The target is UPF0235 protein A3H29_11520, from an unclassified member of the Acidobacteriota.

Target sequence: MLADPAAEMIAPAPGGVLLAVRIVPRAGRSGVAGIRDGALLVRVNAPPVEGAANAELIEVLARLLDVPKRAVTIVAGERSRLKRVRVEGMTVEDVNAKCRMPNAQ

Starting nanobody, numbered sequentially along the chain: QVQLVESGGGVVQPGRSLRLSCAASGSTDSIVLMGWYRQAPGKQRELVASINSILLTTNYADSVKGRFTISRDNSKNTMYLQMNSLKPEDTAVYYCYARAFGGGGGSGLEPYDYWGQGTQVTVSS

Here is the predicted structure of the unmutated complex.
Amino acid sequence: MLADPAAEMIAPAPGGVLLAVRIVPRAGRSGVAGIRDGALLVRVNAPPVEGAANAELIEVLARLLDVPKRAVTIVAGERSRLKRVRVEGMTVEDVNAKCRMPNAQ
Amino acid sequence: QVQLVESGGGVVQPGRSLRLSCAASGSTDSIVLMGWYRQAPGKQRELVASINSILLTTNYADSVKGRFTISRDNSKNTMYLQMNSLKPEDTAVYYCYARAFGGGGGSGLEPYDYWGQGTQVTVSS
């Protein structure tokens, strides 16, 4: 039996947090799909590498986290399904509360 | 699909250093975690160190903290394990490991685990 590697989707950063985000494109409905293996899964309607998908991701995350859109920045992976996202003004505990409460983990 | 190839193992005396390398190829942009596991004879395979490919945060087993460092070079396709102050209890086969989404041909939502072939590290006087 192998120990599972530590799969953290959130890291602290100056002034906020960094999130590991995996987009699920063309999902028919936008929103958070869950947490899997070190990434927050977010459904978007737009194609995965266009500016529209990134704008939609920012809107979804800002709504989930109850922060202004200006607080949410994609800092890496603009053209990738796997993105590093900075969220200003939140702690790791704040994000965990918003992302994990329904799933008790 | 992701392929992993380790190198850098060998036989060294206690207190010396080795650097392991893991070259990743294939669908490497889907990798979310990479790491090193080791297995000593008669023991279960254990996690040694991991690195989040997105956040770049690292994690280490208590037995190697302060002695081992996991890192990536400027190329995102190669990972290293610098092993300093080696002890006989570090003797094991070391395996490169990666977790990636979409590498196995599913819907792109399922993670898959990938393993290298292993490289032997022997620390003896």

All structures and binding effects here are predictions, and none of the designs has been made or tested.

## Round 1: I54V/G108E

Prediction places I54V/G108E level with the parent, here the starting nanobody, so neither mutation is kept. In CDR2, valine preserves isoleucine's packing against target A20, L82 and R84, along with the backbone hydrogen bond to R84. In CDR3, E108 forms a salt bridge with target R81, but the backbone hydrogen bond from G108 to target R22 disappears, and binder L109 leaves target V24. Gains and losses may cancel.

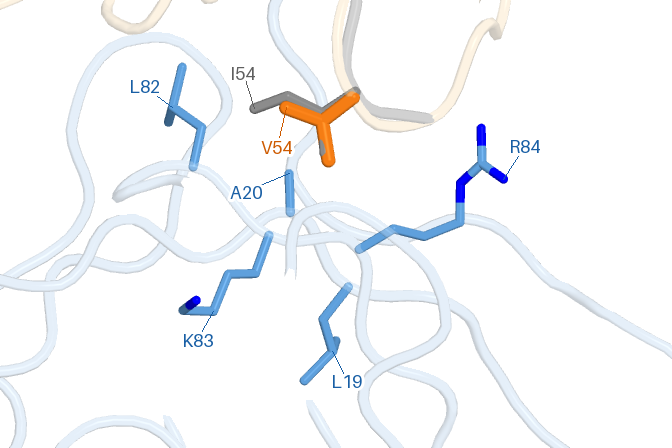
I54V near target A20, L82 and R84, with the old side chain gray, the new one orange and target residues blue. Throughout, dashed lines are the polar contacts of just the one model drawn; some don't hold up in repeat predictions, and the text doesn't count them.

## Round 2: I54L

I54L is modeled next, and it appears to impair binding, so I54 stays. Leucine keeps the backbone hydrogen bond and still touches target A20 and L82, but packs against K83 in place of R84. The two side chains are isomers, which points to shape: branching at the β-carbon, as in isoleucine and valine, may fit these target strands better.

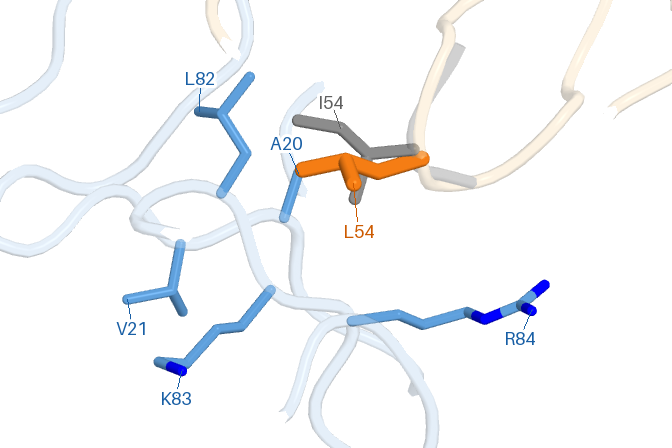
I54L beside target A20, L82, K83 and R84.

## Round 3: R99D

Compared with the parent, the R99D variant is predicted to bind far more weakly, and it is dropped. In CDR3, R99 forms salt bridges with target D4 and D37. With aspartate there, the complex cannot be modeled reliably. A likely reason is that a negative charge now faces two acidic side chains.

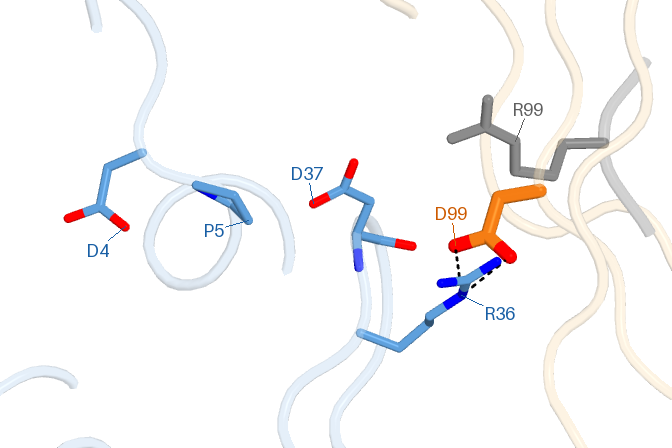
R99D with target D4, P5, R36 and D37.

## Round 4: G108E/L109Y

Predicted binding stays level with G108E/L109Y, and the parent stands. E108 retains the backbone hydrogen bond to target R22 and adds salt bridges to R22 and R81. Where L109 packs only against target V24, tyrosine also reaches A33, L41 and R43. Binder F101 picks up target D37 as well. These additions bring no evident benefit, perhaps because exposed salt bridges barely repay the cost of shedding water.

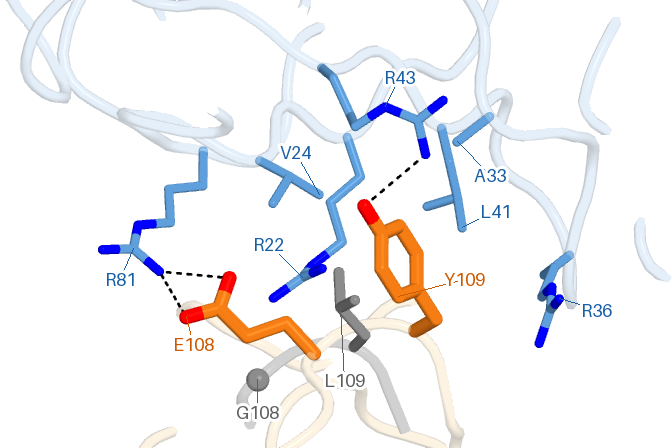
G108E/L109Y near target R22, V24, A33, L41, R43 and R81.

## Round 5: P111A

The prediction puts P111A above the parent, and this variant becomes the new parent. P111 in CDR3 packs against target D37, which alanine only grazes. The gains lie elsewhere: binder V32 meets target D37, binder N52 hydrogen-bonds to the backbone of target G38, and binder F101 exchanges target R36 for L82. Proline restricts the backbone, so removing it may let the loop and its neighbors settle more favorably.

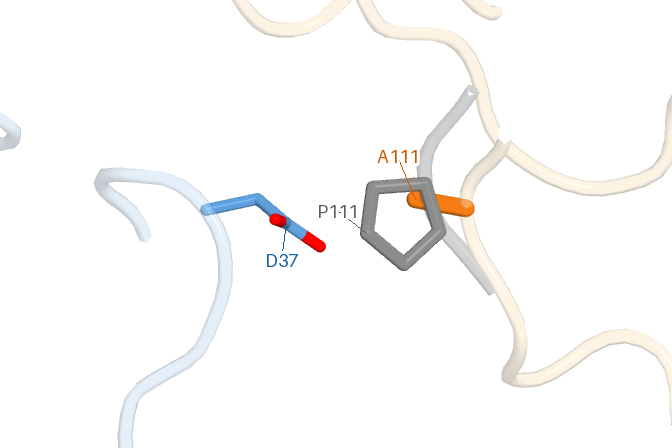
P111A beside target D37.

## Round 6: I54V/L109Y

In the model, I54V/L109Y enhances binding, and both mutations carry forward. V54 reproduces the contacts of I54. In this parent, L109 packs against target V24 and L41 and makes backbone hydrogen bonds to R22 and R36. Tyrosine loses the bond to R36 but adds packing against that residue and A33.

A broad ring plausibly suits this mix of small hydrophobic residues and an arginine stem, though neither mutation can take the credit alone. Each gave a level result earlier when paired with G108E, so context seems to matter.

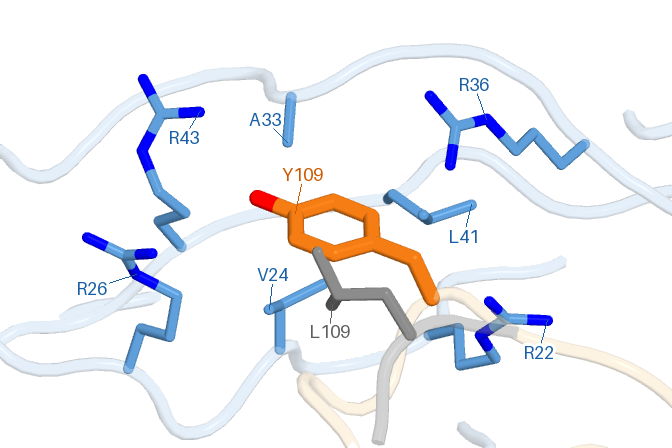
L109Y among target R22, V24, A33, R36 and L41.

## Round 7: L33V/S50V

The L33V/S50V variant is expected to bind more weakly than the parent and is set aside. L33 in CDR1 touches target P5 and D37, while the shorter valine reaches only P5. Position 50 in CDR2 packs against P5 as either serine or valine.

Contacts along the target's N-terminal segment also change. Binder L47 gains L2, but binder Y37, R45 and N59 lose their contacts with target A3, L2 and A6, respectively. Either mutation could be responsible.

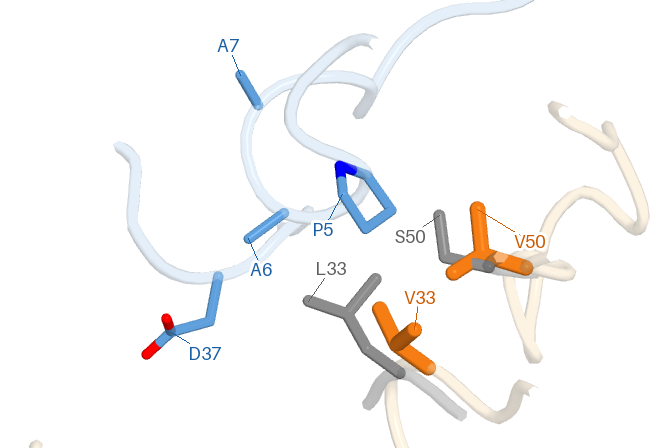
L33V/S50V near target P5, A6, A7 and D37.

## Round 8: V54L

With V54L, predicted binding drops, so valine remains. As in round 2, leucine packs against target K83 in place of R84. Farther away, binder G108 loses its backbone hydrogen bond to target R22, and binder Y109 loses target A33. The same result in two backgrounds strengthens the inference that this site prefers β-branching.

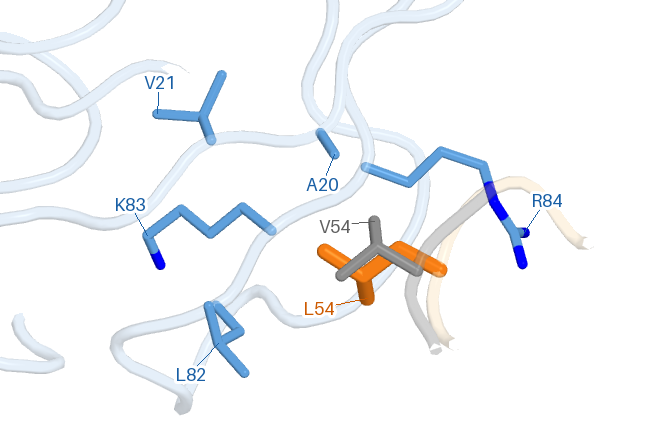
V54L beside target A20, L82, K83 and R84.

## Round 9: V54W

Modeling places V54W far below the parent, which is retained. Valine sits against target A20, L82 and R84, whereas the tryptophan variant has no dependable binding pose. The indole ring is probably too bulky for a site that already disfavors leucine.

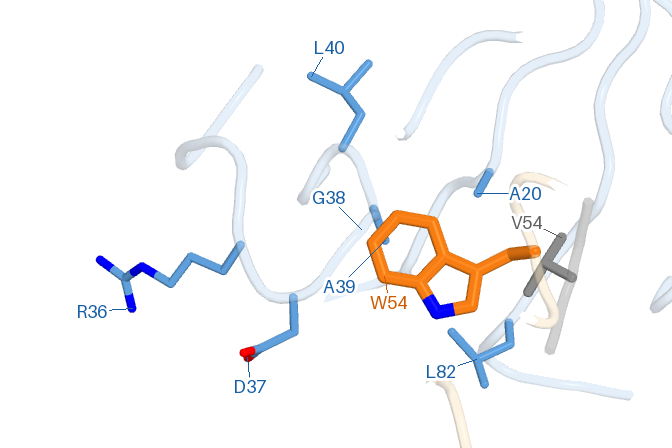
V54W laid onto the parent's pose, near target A20, G38, A39 and L82.

## Round 10: R99Y

R99Y appears in the model to strengthen binding, and it joins the parent. Tyrosine gives up the salt bridges to target D4 and D37 but still packs against D37, and the pose shifts. Binder L33 and N52 now engage target A6, and binder S50 hydrogen-bonds to target D4. Binder V32 leaves target D37, while framework Y37 and R45 release target A3 and L2.

Set beside round 3, this suggests that position 99 can do without a positive charge, provided it offers a large packing surface and does not repel the acids.

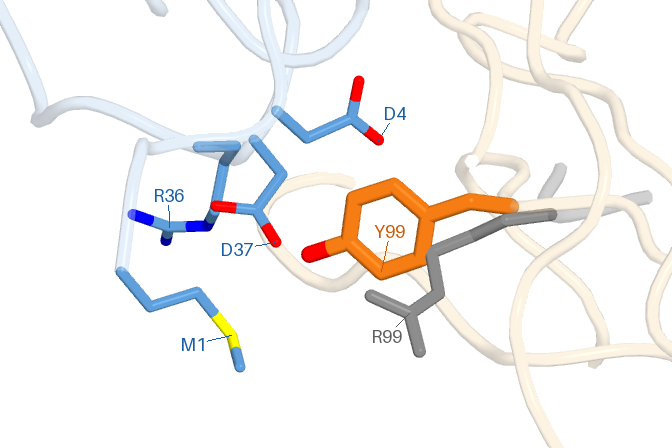
R99Y with target M1, D4, R36 and D37.

## Round 11: Y97K/G108L

Against the parent, Y97K/G108L is predicted to bind more tightly, and both mutations are adopted. Neither tyrosine nor lysine at CDR3 position 97 has a consistent target contact in this pose. G108 only brushes target R22 and V24, and leucine does the same while also brushing R81.

Direct contacts therefore explain little. Elsewhere, binder E110 gains a salt bridge with target R36 and binder L33 packs against target G38. One or both mutations may act by adjusting the loop.

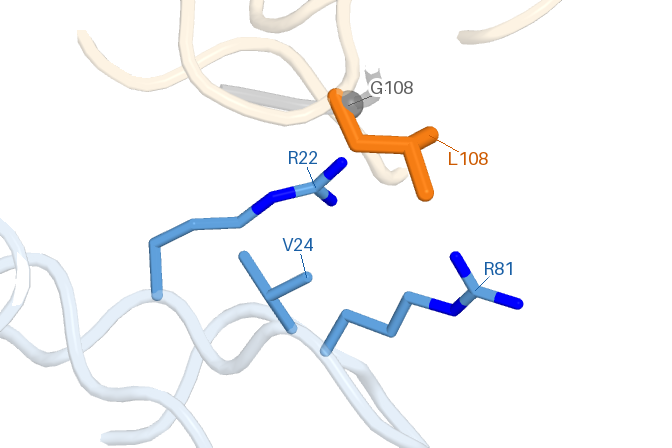
G108L near target R22, V24 and R81.

## Round 12: D29F

Computed binding falls sharply with D29F, so D29 stays. This CDR1 aspartate lies at the edge of the interface, just touching target S80 and L82, and phenylalanine finds no lasting partner. The pose shifts: binder S50 gains target P5, but binder L33 loses target A7 and binder N52 loses both its packing and its hydrogen bond at target A6. The slight contacts of D29 hardly explain so large an effect, and it may instead help shape CDR1.

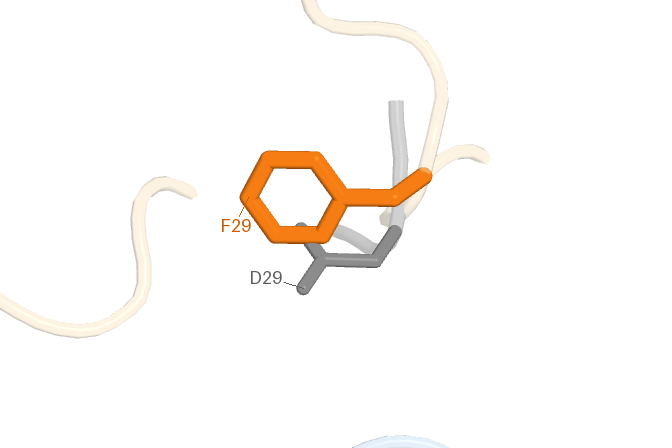
D29F, with no target residue close enough to be drawn.

## Round 13: L55Y/Y99N

The prediction ranks L55Y/Y99N far below the parent, and both mutations are discarded. L55 in CDR2 nestles among target M9, I10, L18, L19 and A20, a hydrophobic patch, while Y99 rests on target D37. The variant yields no trustworthy pose. Tyrosine may crowd the patch and asparagine may offer too little packing, but this round cannot separate the two.

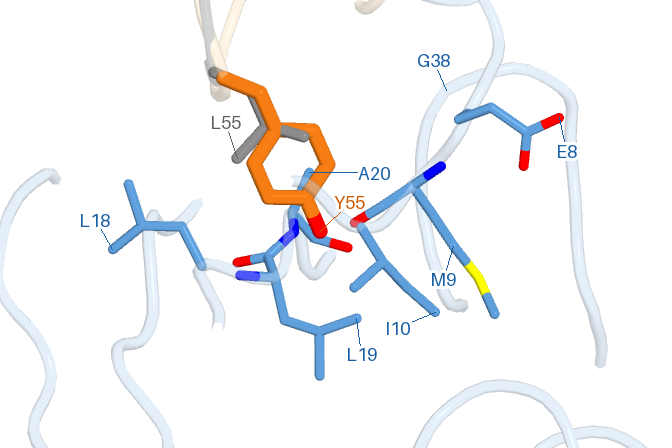
L55Y laid onto the parent's pose, near target M9, I10, L18, L19 and A20.

## Round 14: L55F

Modeled on its own, L55F severely impairs binding and is not kept. Leucine's fit against target M9, I10 and L18 to A20 gives way to a complex that cannot be placed with confidence. Phenylalanine is also hydrophobic, so the likely problem is the size and rigidity of its ring.

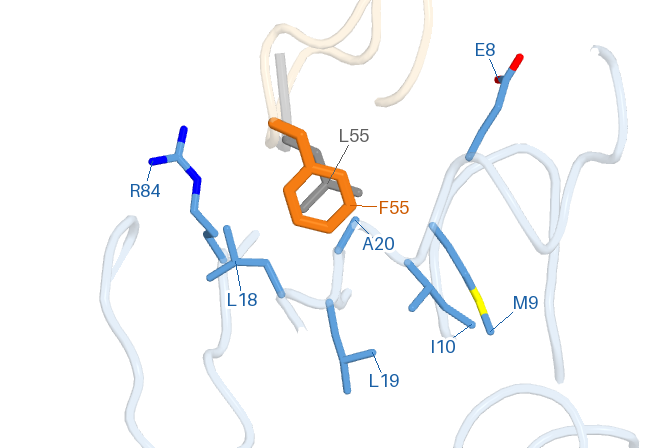
L55F near target M9, I10, L18, L19 and A20.

## Round 15: S50W/L55Y

The S50W/L55Y variant is expected to bind far more weakly than the parent, which again stands. S50 makes only glancing contact with target D4 and A6, while L55 occupies the hydrophobic patch. With both enlarged, no reliable pose emerges. Round 14 suggests that a ring at 55 could suffice to cause this, so the effect of W50 remains unknown.

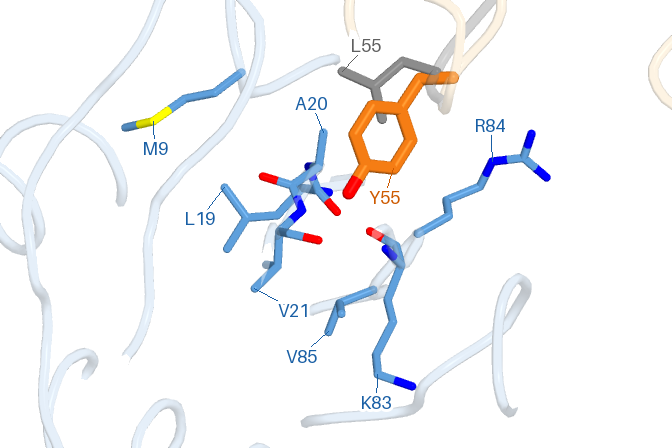
L55Y laid onto the parent's pose, near target M9, L19, A20 and R84.

## Round 16: L56G/Y109L

Predicted binding holds steady with L56G/Y109L, and the parent is unchanged. L56 in CDR2 only skims target R84, and glycine has no regular contact. Leucine at 109 keeps target V24, L41 and the backbone hydrogen bond to R36, but gives up A33 and R43. Binder G102 gains a backbone hydrogen bond to target R22. Tyrosine's extra reach thus seems dispensable here, although L56G could be compensating.

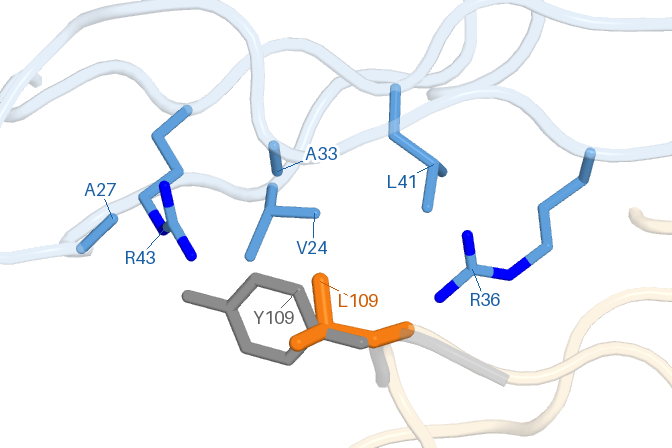
Y109L among target V24, A33, R36, L41 and R43.

## What the target wants

The best design is the one from round 11, carrying I54V/Y97K/R99Y/G108L/L109Y/P111A. It is predicted to bind far better than the starting nanobody, with a confidently modeled interface.

Final sequence: QVQLVESGGGVVQPGRSLRLSCAASGSTDSIVLMGWYRQAPGKQRELVASINSVLLTTNYADSVKGRFTISRDNSKNTMYLQMNSLKPEDTAVYYCKAYAFGGGGGSLYEAYDYWGQGTQVTVSS

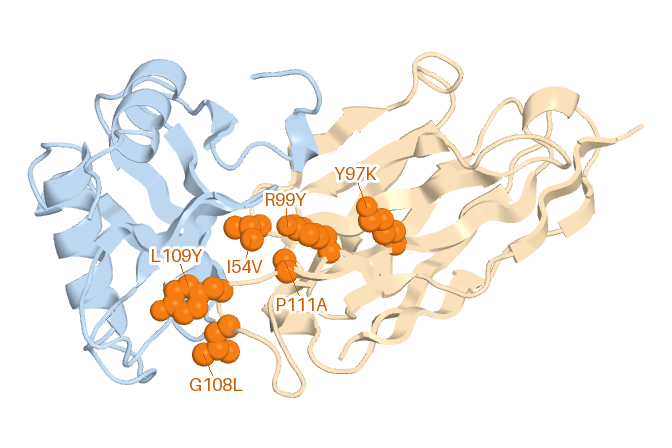
The final complex, with the target pale blue, the binder pale orange and side chains that differ from the start as orange spheres.

The predictions favor compact aliphatic side chains at the center of CDR2: leucine at 55 for the target's M9, I10 and L18 to A20, and valine or isoleucine at 54 for A20, L82 and R84. Around them, binder V32, L33, N52 and N59 hold the target's N-terminal segment and the loop at D37 and G38 through packing and hydrogen bonds.

In CDR3, they favor tyrosine over arginine at 99, against target D37, and alanine over proline at 111. Position 109 accepts tyrosine or leucine against target V24 and L41. Binder F101 spans target R22, R36, A39, L41 and L82, and binder E110 pairs with R36, though neither was varied. K97 and L108 are supported only as a pair.

The changes to avoid, on these predictions, are aromatic rings at 54 or 55, leucine at 54, aspartate at 99, phenylalanine at 29 and the L33V/S50V combination. Extra salt bridges from E108 bring no predicted gain in either pairing tried, so good fit appears to count for more here than added charge pairs.